# Shaping a nanobody interface against 5-carboxymethyl-2-hydroxymuconate isomerase

The target was 5-carboxymethyl-2-hydroxymuconate isomerase from Bacteroidota.

Target sequence: MPHFIIHTNTKAIQSVDAQTILKTVHKQAVSSGLFDENDIKVRLVPFEKSLVAGKPDNDFIHVFGYIMGGRSTAQKSKLSEAIVKKLDELLNTENIAMNVYDFEPQTYFHRKMI

Starting nanobody, numbered sequentially along the chain: QVQLVESGGGLAKPGGSLRLSCVATGTLSSQSIMGWYRQAPGKDRELVAEIFSSGMTDYADSVKGRFTISRDDAKNAVYLQMSDLKSEDTAVYYCNIKDIKPSPTIASKDDYWGQGTRVTVSS

Here is the predicted structure of the unmutated complex.
Amino acid sequence: MPHFIIHTNTKAIQSVDAQTILKTVHKQAVSSGLFDENDIKVRLVPFEKSLVAGKPDNDFIHVFGYIMGGRSTAQKSKLSEAIVKKLDELLNTENIAMNVYDFEPQTYFHRKMI
Amino acid sequence: QVQLVESGGGLAKPGGSLRLSCVATGTLSSQSIMGWYRQAPGKDRELVAEIFSSGMTDYADSVKGRFTISRDDAKNAVYLQMSDLKSEDTAVYYCNIKDIKPSPTIASKDDYWGQGTRVTVSS
């Protein structure tokens, strides 16, 4: 159920392959202790065209975390901090950020709930 | 209480192979990260390889394509198959198991280390 969606431009992933970035985010999500590993979903979407501060050649990476409720603000803050720190160690990119949203529980449905 | 028992270290020639084994005594939770770290003299301990309960693996760049990590959950064991050994692989190798009981509120995380097994690669 937790989803980590990584948006980045093609420049940011030229020196570090996408699979390494995916594994890094997965590792931090597991290490957080907040989630069952079997429920974690990580994906990366590279954009060929982007503007960052109005410039097409500036790179970025942003992680969107969507999780079920029940985790505290402090737990969510620690998760985003851990992921951003690891991505900073991995990438030579200044524009690295993450935020975490709770799913609206009454609108969330999946196949196993049938 | 979990204790780790390592075996399989020793002396090898360049290009040779060794297989490290680590068996945990006691009970682990259903979610763990098992791995091998190494420490050469005068250097910090570094990750060599780790394997998650899902089977996902991660390797240090210096060992990719030469080392293979695997786990056997029925035996609470983790293995490191080392091939094409080089002199720079000389170190004390430590088994590590991070035992994680996930929770939306208070997770239990325990970090277990073996005593180390020496690997020496010399011509």

All structures and changes in binding described here came from prediction, with none measured by experiment.

## CDR2 and the target surface from Lys23 to Glu37

The first variant combined Phe52→Ile, Ser53→Ala and Asp58→Gly in the binder's CDR2, and its predicted binding was far weaker than that of the start. Phe52 had rested against target Lys27, Val30 and Glu37, Asp58 had formed a salt bridge with that same lysine, and Ser53 had only grazed the glutamate. The variant could not be placed reliably, perhaps because it lost a broad aromatic surface and a charge pair together.

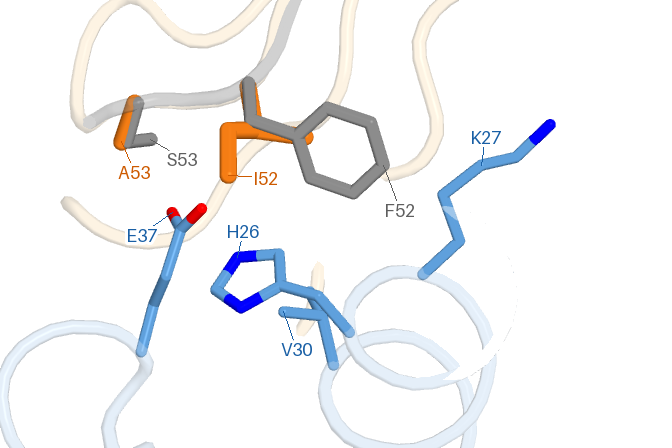
Phe52→Ile and Ser53→Ala overlaid on the earlier pose near target His26, Lys27, Val30 and Glu37, with old side chains gray, new ones orange and target residues blue. The close-ups each come from a single predicted structure, whose polar contacts are dashed; the description keeps to bonds found in a majority of the models.

Ser30→Arg in CDR1, with Lys101→Thr and Pro102→Val in CDR3, gave a better predicted binder. Ser30 had made no lasting contact, whereas the long, positive arginine reached target Asp36 to form a salt bridge. Val102 took over the proline's packing against target Phe35, and Thr101 brushed target Gly33. Elsewhere, binder Gln31 and Glu50 gained packing, while Asp58 lost its salt bridge and Lys109 a hydrogen bond. The new charge pair was a plausible but unisolated cause of the gain. All three mutations were carried forward.

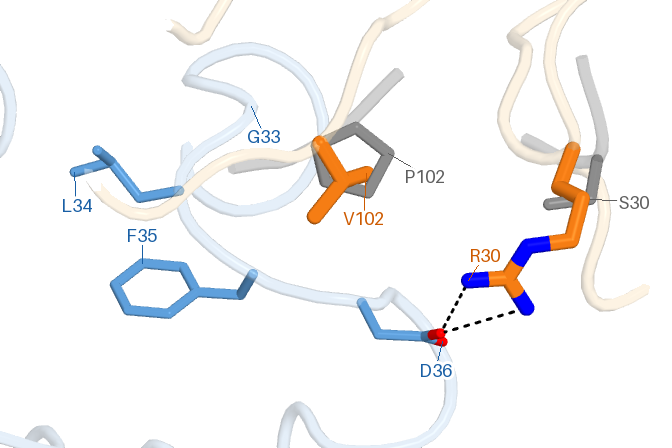
Pro102→Val and Ser30→Arg beside target Gly33, Leu34, Phe35 and Asp36.

With Ile33→Tyr, Ile100→Trp and Thr101→Gln added, the nanobody was much less likely to bind, by the model, than the best design so far. Ile33 in CDR1 and Ile100 in CDR3 had both leaned on target Val30, while Thr101 had hardly touched the target. No dependable complex emerged, suggesting that the space around this small hydrophobic side chain could not hold two large rings.

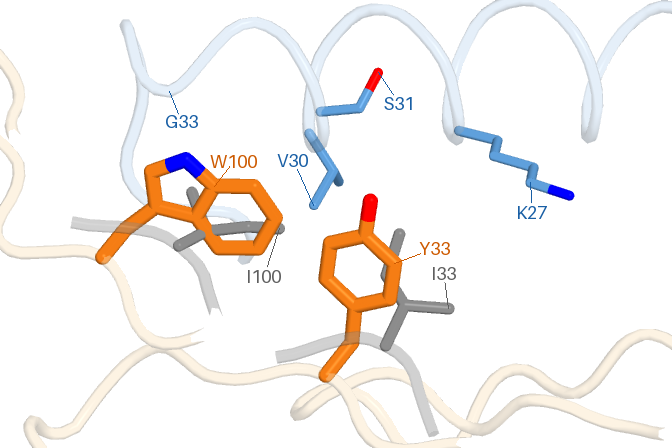
Ile100→Trp and Ile33→Tyr with target Lys27, Val30, Ser31 and Gly33.

Phe52→Glu, Thr57→Asp and Ser103→Arg weakened predicted binding sharply. The first two put negative charges into CDR2, one replacing a ring that had lain against target Glu37, so lost packing and repulsion may both have mattered. Thr57 and Ser103 had made backbone hydrogen bonds to target Lys23 and Gly33, respectively. The new structure was too uncertain to show whether those bonds survived.

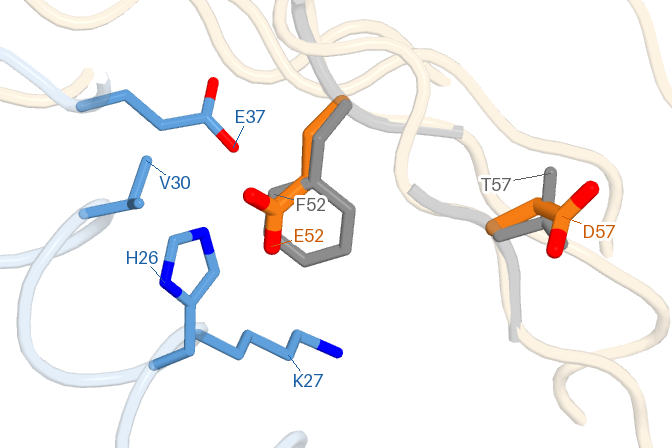
Phe52→Glu and Thr57→Asp overlaid on the earlier pose near target His26, Lys27, Val30 and Glu37.

## CDR1, CDR3 and the target loops at Phe35 and Arg71

The next variant carried Ser53→Asp, Ile100→Leu, Val102→Ala and Ala107→Pro and was a far poorer predicted binder. The three CDR3 residues had packed against target Val30, Phe35 and Gly33, respectively, and the backbone of Ser53 had bonded to target Glu37. Reshaping the nonpolar contacts while setting an acid beside a glutamate probably spoiled the fit, although there was no trustworthy pose to confirm it.

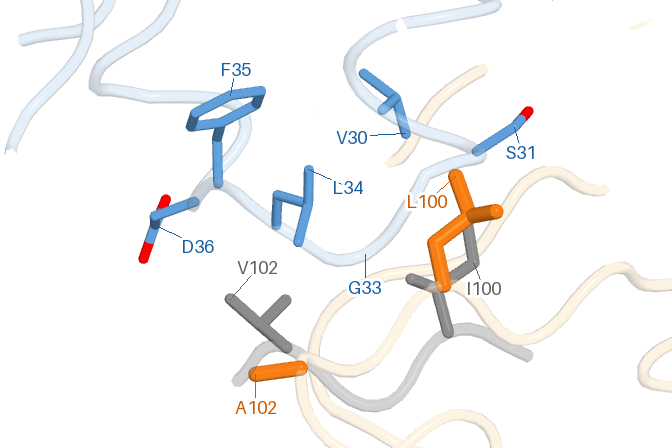
Ile100→Leu and Val102→Ala on the earlier pose, facing target Val30, Gly33, Leu34 and Phe35.

After Asp58→Ser, Pro104→Val and Ala107→Tyr, predicted binding was much weaker. Asp58 had only skimmed target Lys23 at this stage. Pro104 had lain against target Arg71, with a backbone bond to target Gln75, and Ala107 had sat against target Gly33. A methyl group can approach a glycine closely, where tyrosine may have been too bulky, but the variant's placement remained unresolved.

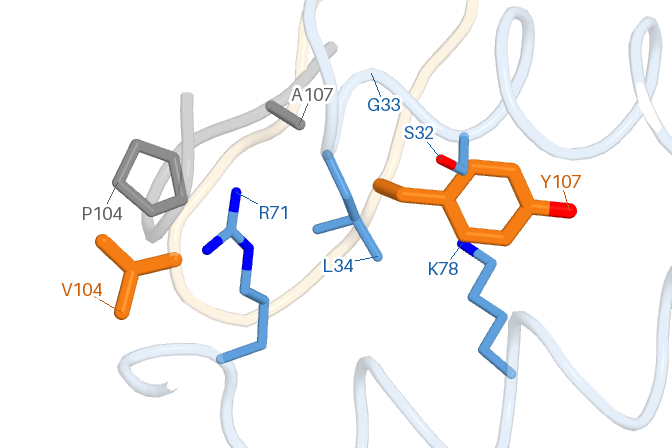
Ala107→Tyr and Pro104→Val on the earlier pose, near target Gly33, Leu34 and Arg71.

Arg30→Leu, Thr57→Ser and Thr101→Lys made binding far less likely, by the model, and left no convincing complex. Leucine could not replace the arginine's salt bridge to target Asp36. Thr57 had bonded to target Lys23 through its backbone, and position 101 merely regained its original lysine. The missing charge pair was thus the most evident loss, though the starting design had docked without it.

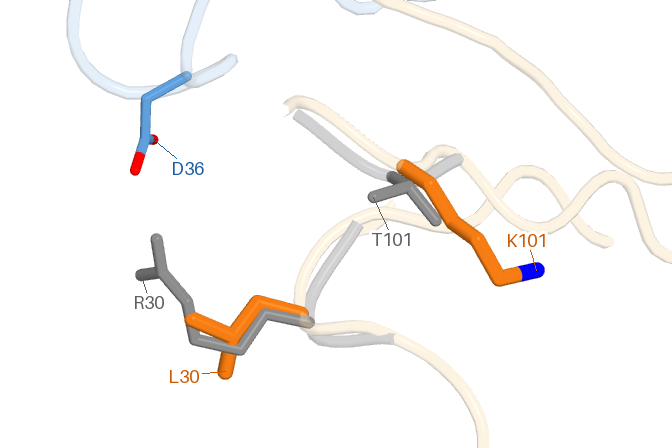
Arg30→Leu and Thr101→Lys on the earlier pose, with target Asp36.

Gln31→Asn, Ser53→Thr, Pro104→Gln and Ile106→Tyr together strengthened predicted binding. The shorter Asn31 kept a hydrogen bond to the backbone of target Phe35 but gave up the glutamine's other contacts. Thr53 preserved the backbone bond to target Glu37. Gln104 bonded through its backbone to target Arg71, replacing the proline's contacts, and Tyr106 lightly touched the same arginine.

Binder Ile33 also gained contact with target Ser31, and binder Met56 and Thr57 with target Lys27, while binder Glu50 lost its salt bridge to that lysine. This mixed exchange did not clearly explain the gain. The variant became the best design so far.

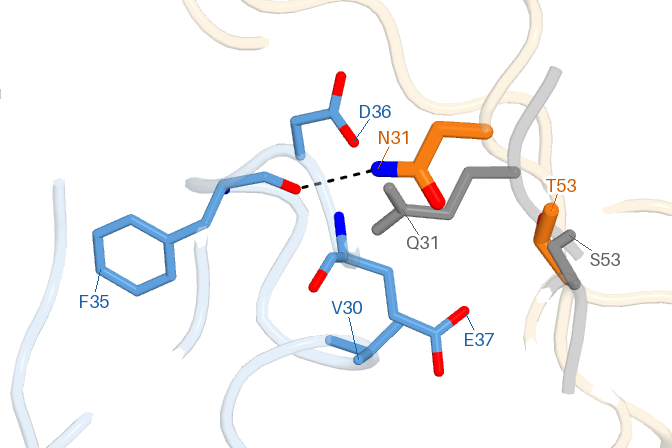
Gln31→Asn and Ser53→Thr beside target Val30, Phe35, Asp36 and Glu37.

## The target's Lys27 helix and Glu37

Introducing Thr53→Ser, Met56→Leu, Ile100→Val and Ala107→Gly produced a much poorer predicted binder. Met56 had stretched along target Lys23, His26 and Lys27. Ile100 had covered target Val30 and Gly33, and Ala107 had met target Leu34 and Arg71. Each mutation was conservative, yet no reliable pose remained, possibly because trimming two CDR3 side chains loosened their packing.

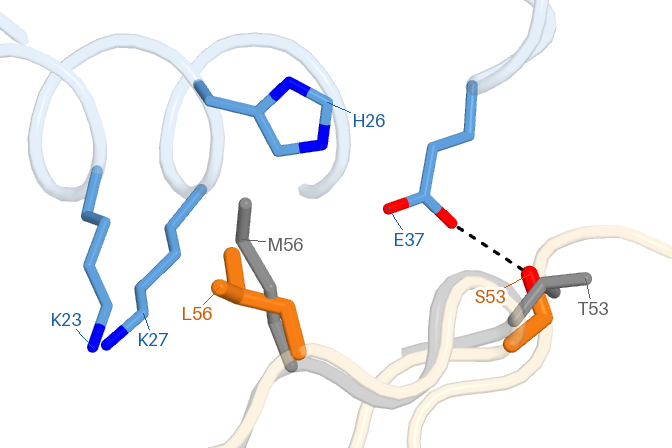
Met56→Leu and Thr53→Ser with target Lys23, His26, Lys27 and Glu37.

A variant bearing Asn31→Arg, Ile33→Met and Asp58→Gln was far less likely to bind, by the model. In the best design so far, Asp58 was again paired with target Lys27, a salt bridge that neutral glutamine could not make. The longer residues at 31 and 33 may also have disturbed the bond to target Phe35 and the packing against target Val30 and Ser31. Their new contacts could not be established.

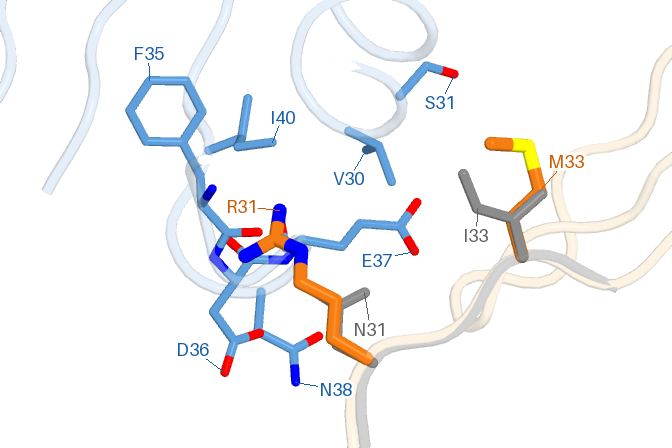
Asn31→Arg and Ile33→Met overlaid on the earlier pose near target Val30, Ser31, Phe35 and Glu37.

Thr53→Leu, Ser103→Leu and Tyr106→Leu led to weaker predicted binding. Leu53 still bonded to target Glu37, since that interaction used the binder's backbone. In CDR3, however, Ser103's backbone bond to target Arg71 vanished, as did the contacts of Tyr106 and Ala107 with that arginine. Binder Val102 also left target Leu34. New packing between binder Thr105 and target Gly70 apparently did not compensate.

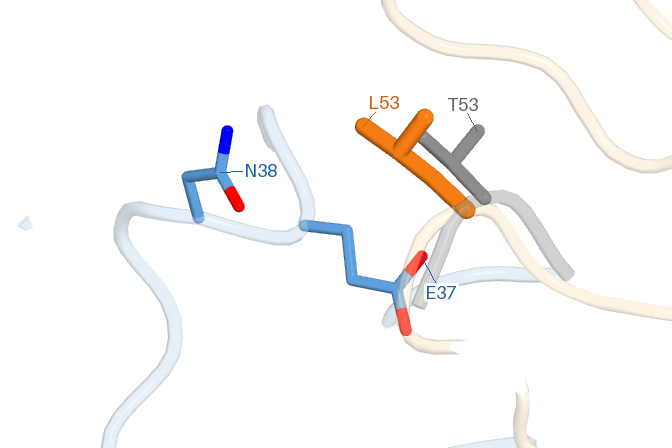
Thr53→Leu next to target Glu37 and Asn38.

The combination of Thr53→Ser, Ser54→Thr, Tyr106→Glu and Ala107→Pro was a far poorer predicted binder. Ser53 gained a hydrogen bond to target Glu37, while Thr54 traded its backbone bond to that residue for packing. The whole nanobody shifted: Pro107 met target Gly33 instead of Leu34 and Arg71, and Glu106 just reached target Gln75. Binder Ile33, Thr57 and Ile100 each lost a contact, which seemingly outweighed any local gain.

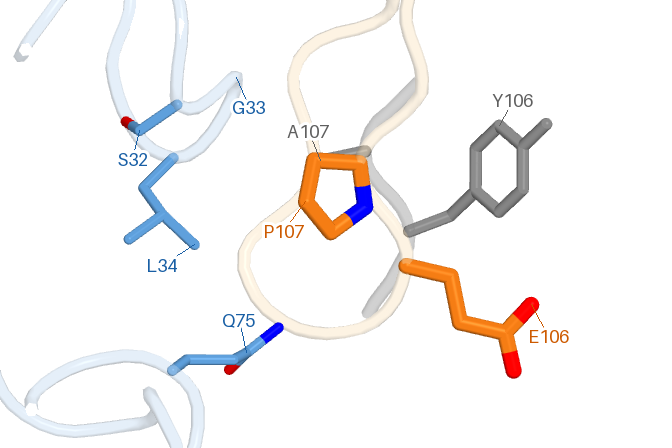
Ala107→Pro and Tyr106→Glu near target Ser32, Gly33, Leu34 and Gln75, with the old binder overlaid on the new pose.

Thr53→Asn, Met56→Leu and Gln104→Arg made the nanobody more likely to bind, by the model. Asn53 retained the backbone bond to target Glu37, and Leu56 covered target Lys23, His26 and Lys27 as methionine had. Arg104 kept the backbone bond to target Arg71 and added packing against target Pro105, a possible source of the gain. Leu56 had earlier appeared in a much poorer variant, showing why a mutation cannot be judged from one combination. All three were kept.

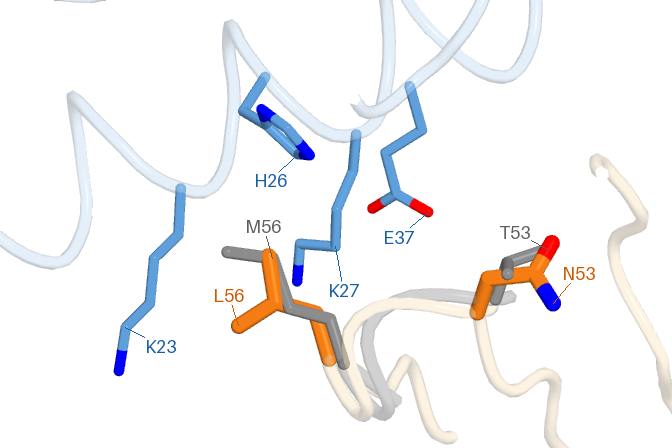
Met56→Leu and Thr53→Asn beside target Lys23, His26, Lys27 and Glu37.

## The target's Val30 patch and the edge at Pro105

With Ile33→Val, Asp58→Asn and Arg104→Lys, predicted binding became far weaker. Valine shortened the side chain facing target Val30 and Ser31, asparagine removed the charge paired with target Lys27, and lysine replaced the arginine lying against target Pro105. No pose could be trusted, but the result suggested that even close chemical relatives were not freely interchangeable here.

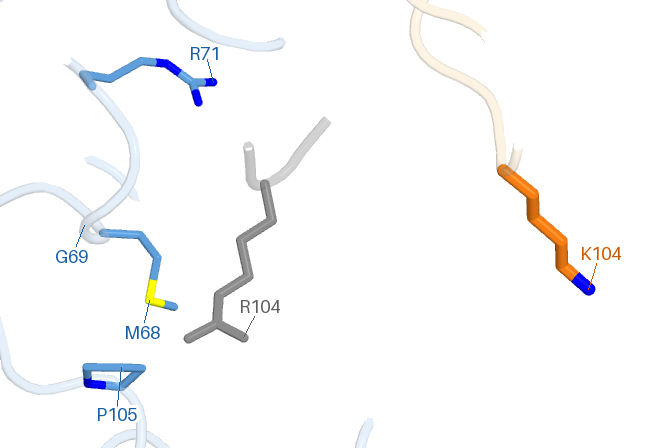
Arg104→Lys on the earlier pose, near target Met68, Gly69, Arg71 and Pro105.

Asn31→Lys, Phe52→Leu, Arg104→Val and Ala107→Phe yielded a much poorer predicted binder. The mutations removed the amide bonded to target Phe35, the ring over target Lys27 and Val30, and the long side chain reaching target Pro105. They also put a large ring where alanine had fitted against target Leu34 and Arg71. Any of these could have explained why the variant found no clear placement.

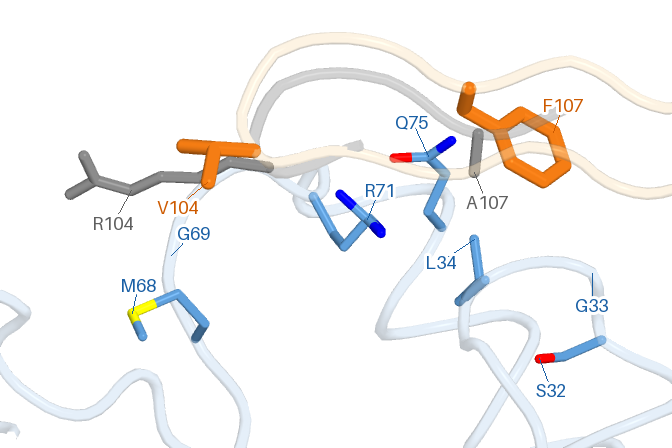
Ala107→Phe and Arg104→Val on the earlier pose, facing target Gly33, Leu34, Met68 and Arg71.

When Ile33→Leu, Phe52→Val and Ile100→Gly were combined, the model rated binding far less likely. All three original side chains had converged on target Val30, one from each CDR. Changing the branching of one, shrinking another and removing the third probably dismantled this hydrophobic cluster, though the resulting geometry was uncertain.

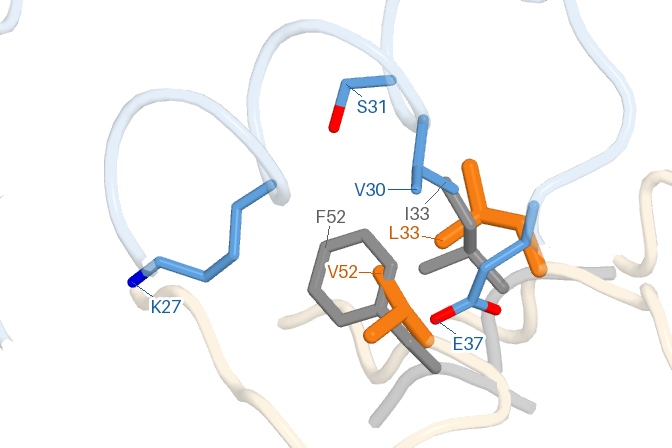
Phe52→Val and Ile33→Leu with target Lys27, Val30, Ser31 and Glu37.

Phe52→Asn, Thr57→Lys, Ile100→Ser and Ser108→Asn greatly weakened predicted binding and gave no credible complex. Small polar residues at 52 and 100 were presumably poor partners for target Val30. Lys57 also brought a positive charge near target Lys27, to which the threonine's backbone had bonded. Ser108 had made only glancing contact with target Gly33.

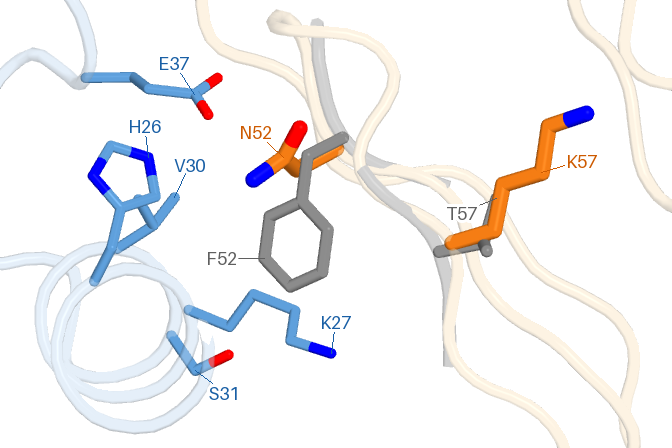
Phe52→Asn and Thr57→Lys overlaid on the earlier pose near target His26, Lys27, Val30 and Glu37.

A variant with Arg30→Ser, Ser54→Thr, Ile100→Val and Arg104→Ala was a far poorer predicted binder. The two arginines had supplied the salt bridge to target Asp36 and the packing against target Pro105. Ser54 had hydrogen-bonded to target Glu37, and Ile100 had covered target Val30 and Gly33. Losses across all three loops may have added up, but no reliable structure was available to separate them.

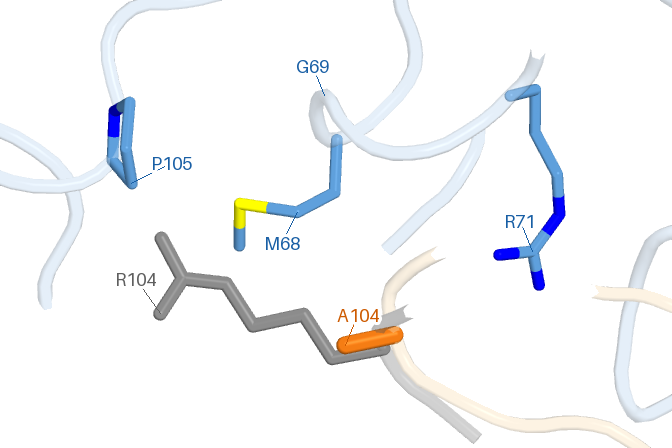
Arg104→Ala on the earlier pose, with target Met68, Gly69, Arg71 and Pro105.

## The whole interface

The best design overall was the variant that introduced Thr53→Asn, Met56→Leu and Gln104→Arg. It also carried Arg30, Asn31, Thr101, Val102 and Tyr106 from earlier steps. Its predicted binding was far stronger than that of the start, and its interface was modelled with confidence.

Final sequence: QVQLVESGGGLAKPGGSLRLSCVATGTLSRNSIMGWYRQAPGKDRELVAEIFNSGLTDYADSVKGRFTISRDDAKNAVYLQMSDLKSEDTAVYYCNIKDITVSRTYASKDDYWGQGTRVTVSS

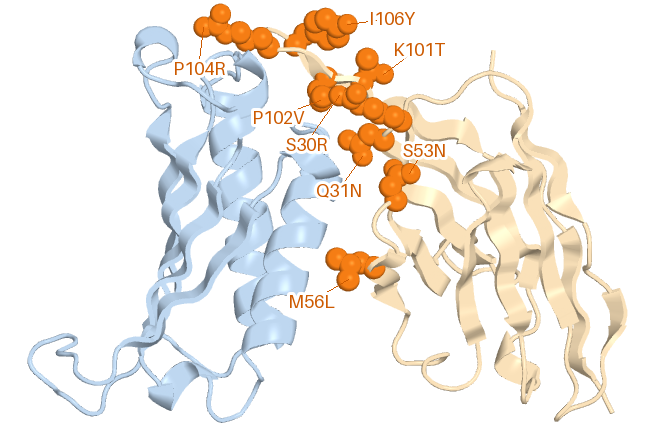
The final complex, with the target pale blue, the binder pale orange and side chains that differ from the start as orange spheres.

The predictions favored a hydrophobic cluster around target Val30, built from binder Ile33, Phe52 and Ile100. Every variant that altered one of these fared far worse, although mutations always came in groups. Beside the cluster, the favored binder had leucine or methionine at 56 along the target helix, Val102 against target Phe35, and a small alanine at 107 against target Leu34 and Arg71.

Around this core, the predictions favored complementary charges, with binder Arg30 facing target Asp36 and binder Asp58 facing target Lys27. Short polar side chains, Asn31 and Ser54, bonded to the target's Phe35 backbone and Glu37. Binder positions 53, 57, 103 and 104 contributed backbone bonds. Of these, 53 and 104 accepted several side chains, with arginine at 104 also reaching target Pro105.

The combinations to avoid, by the model, were those that resized the Val30 cluster or made it polar, replaced binder Ala107, removed either charge pair, or drew CDR3 away from target Arg71.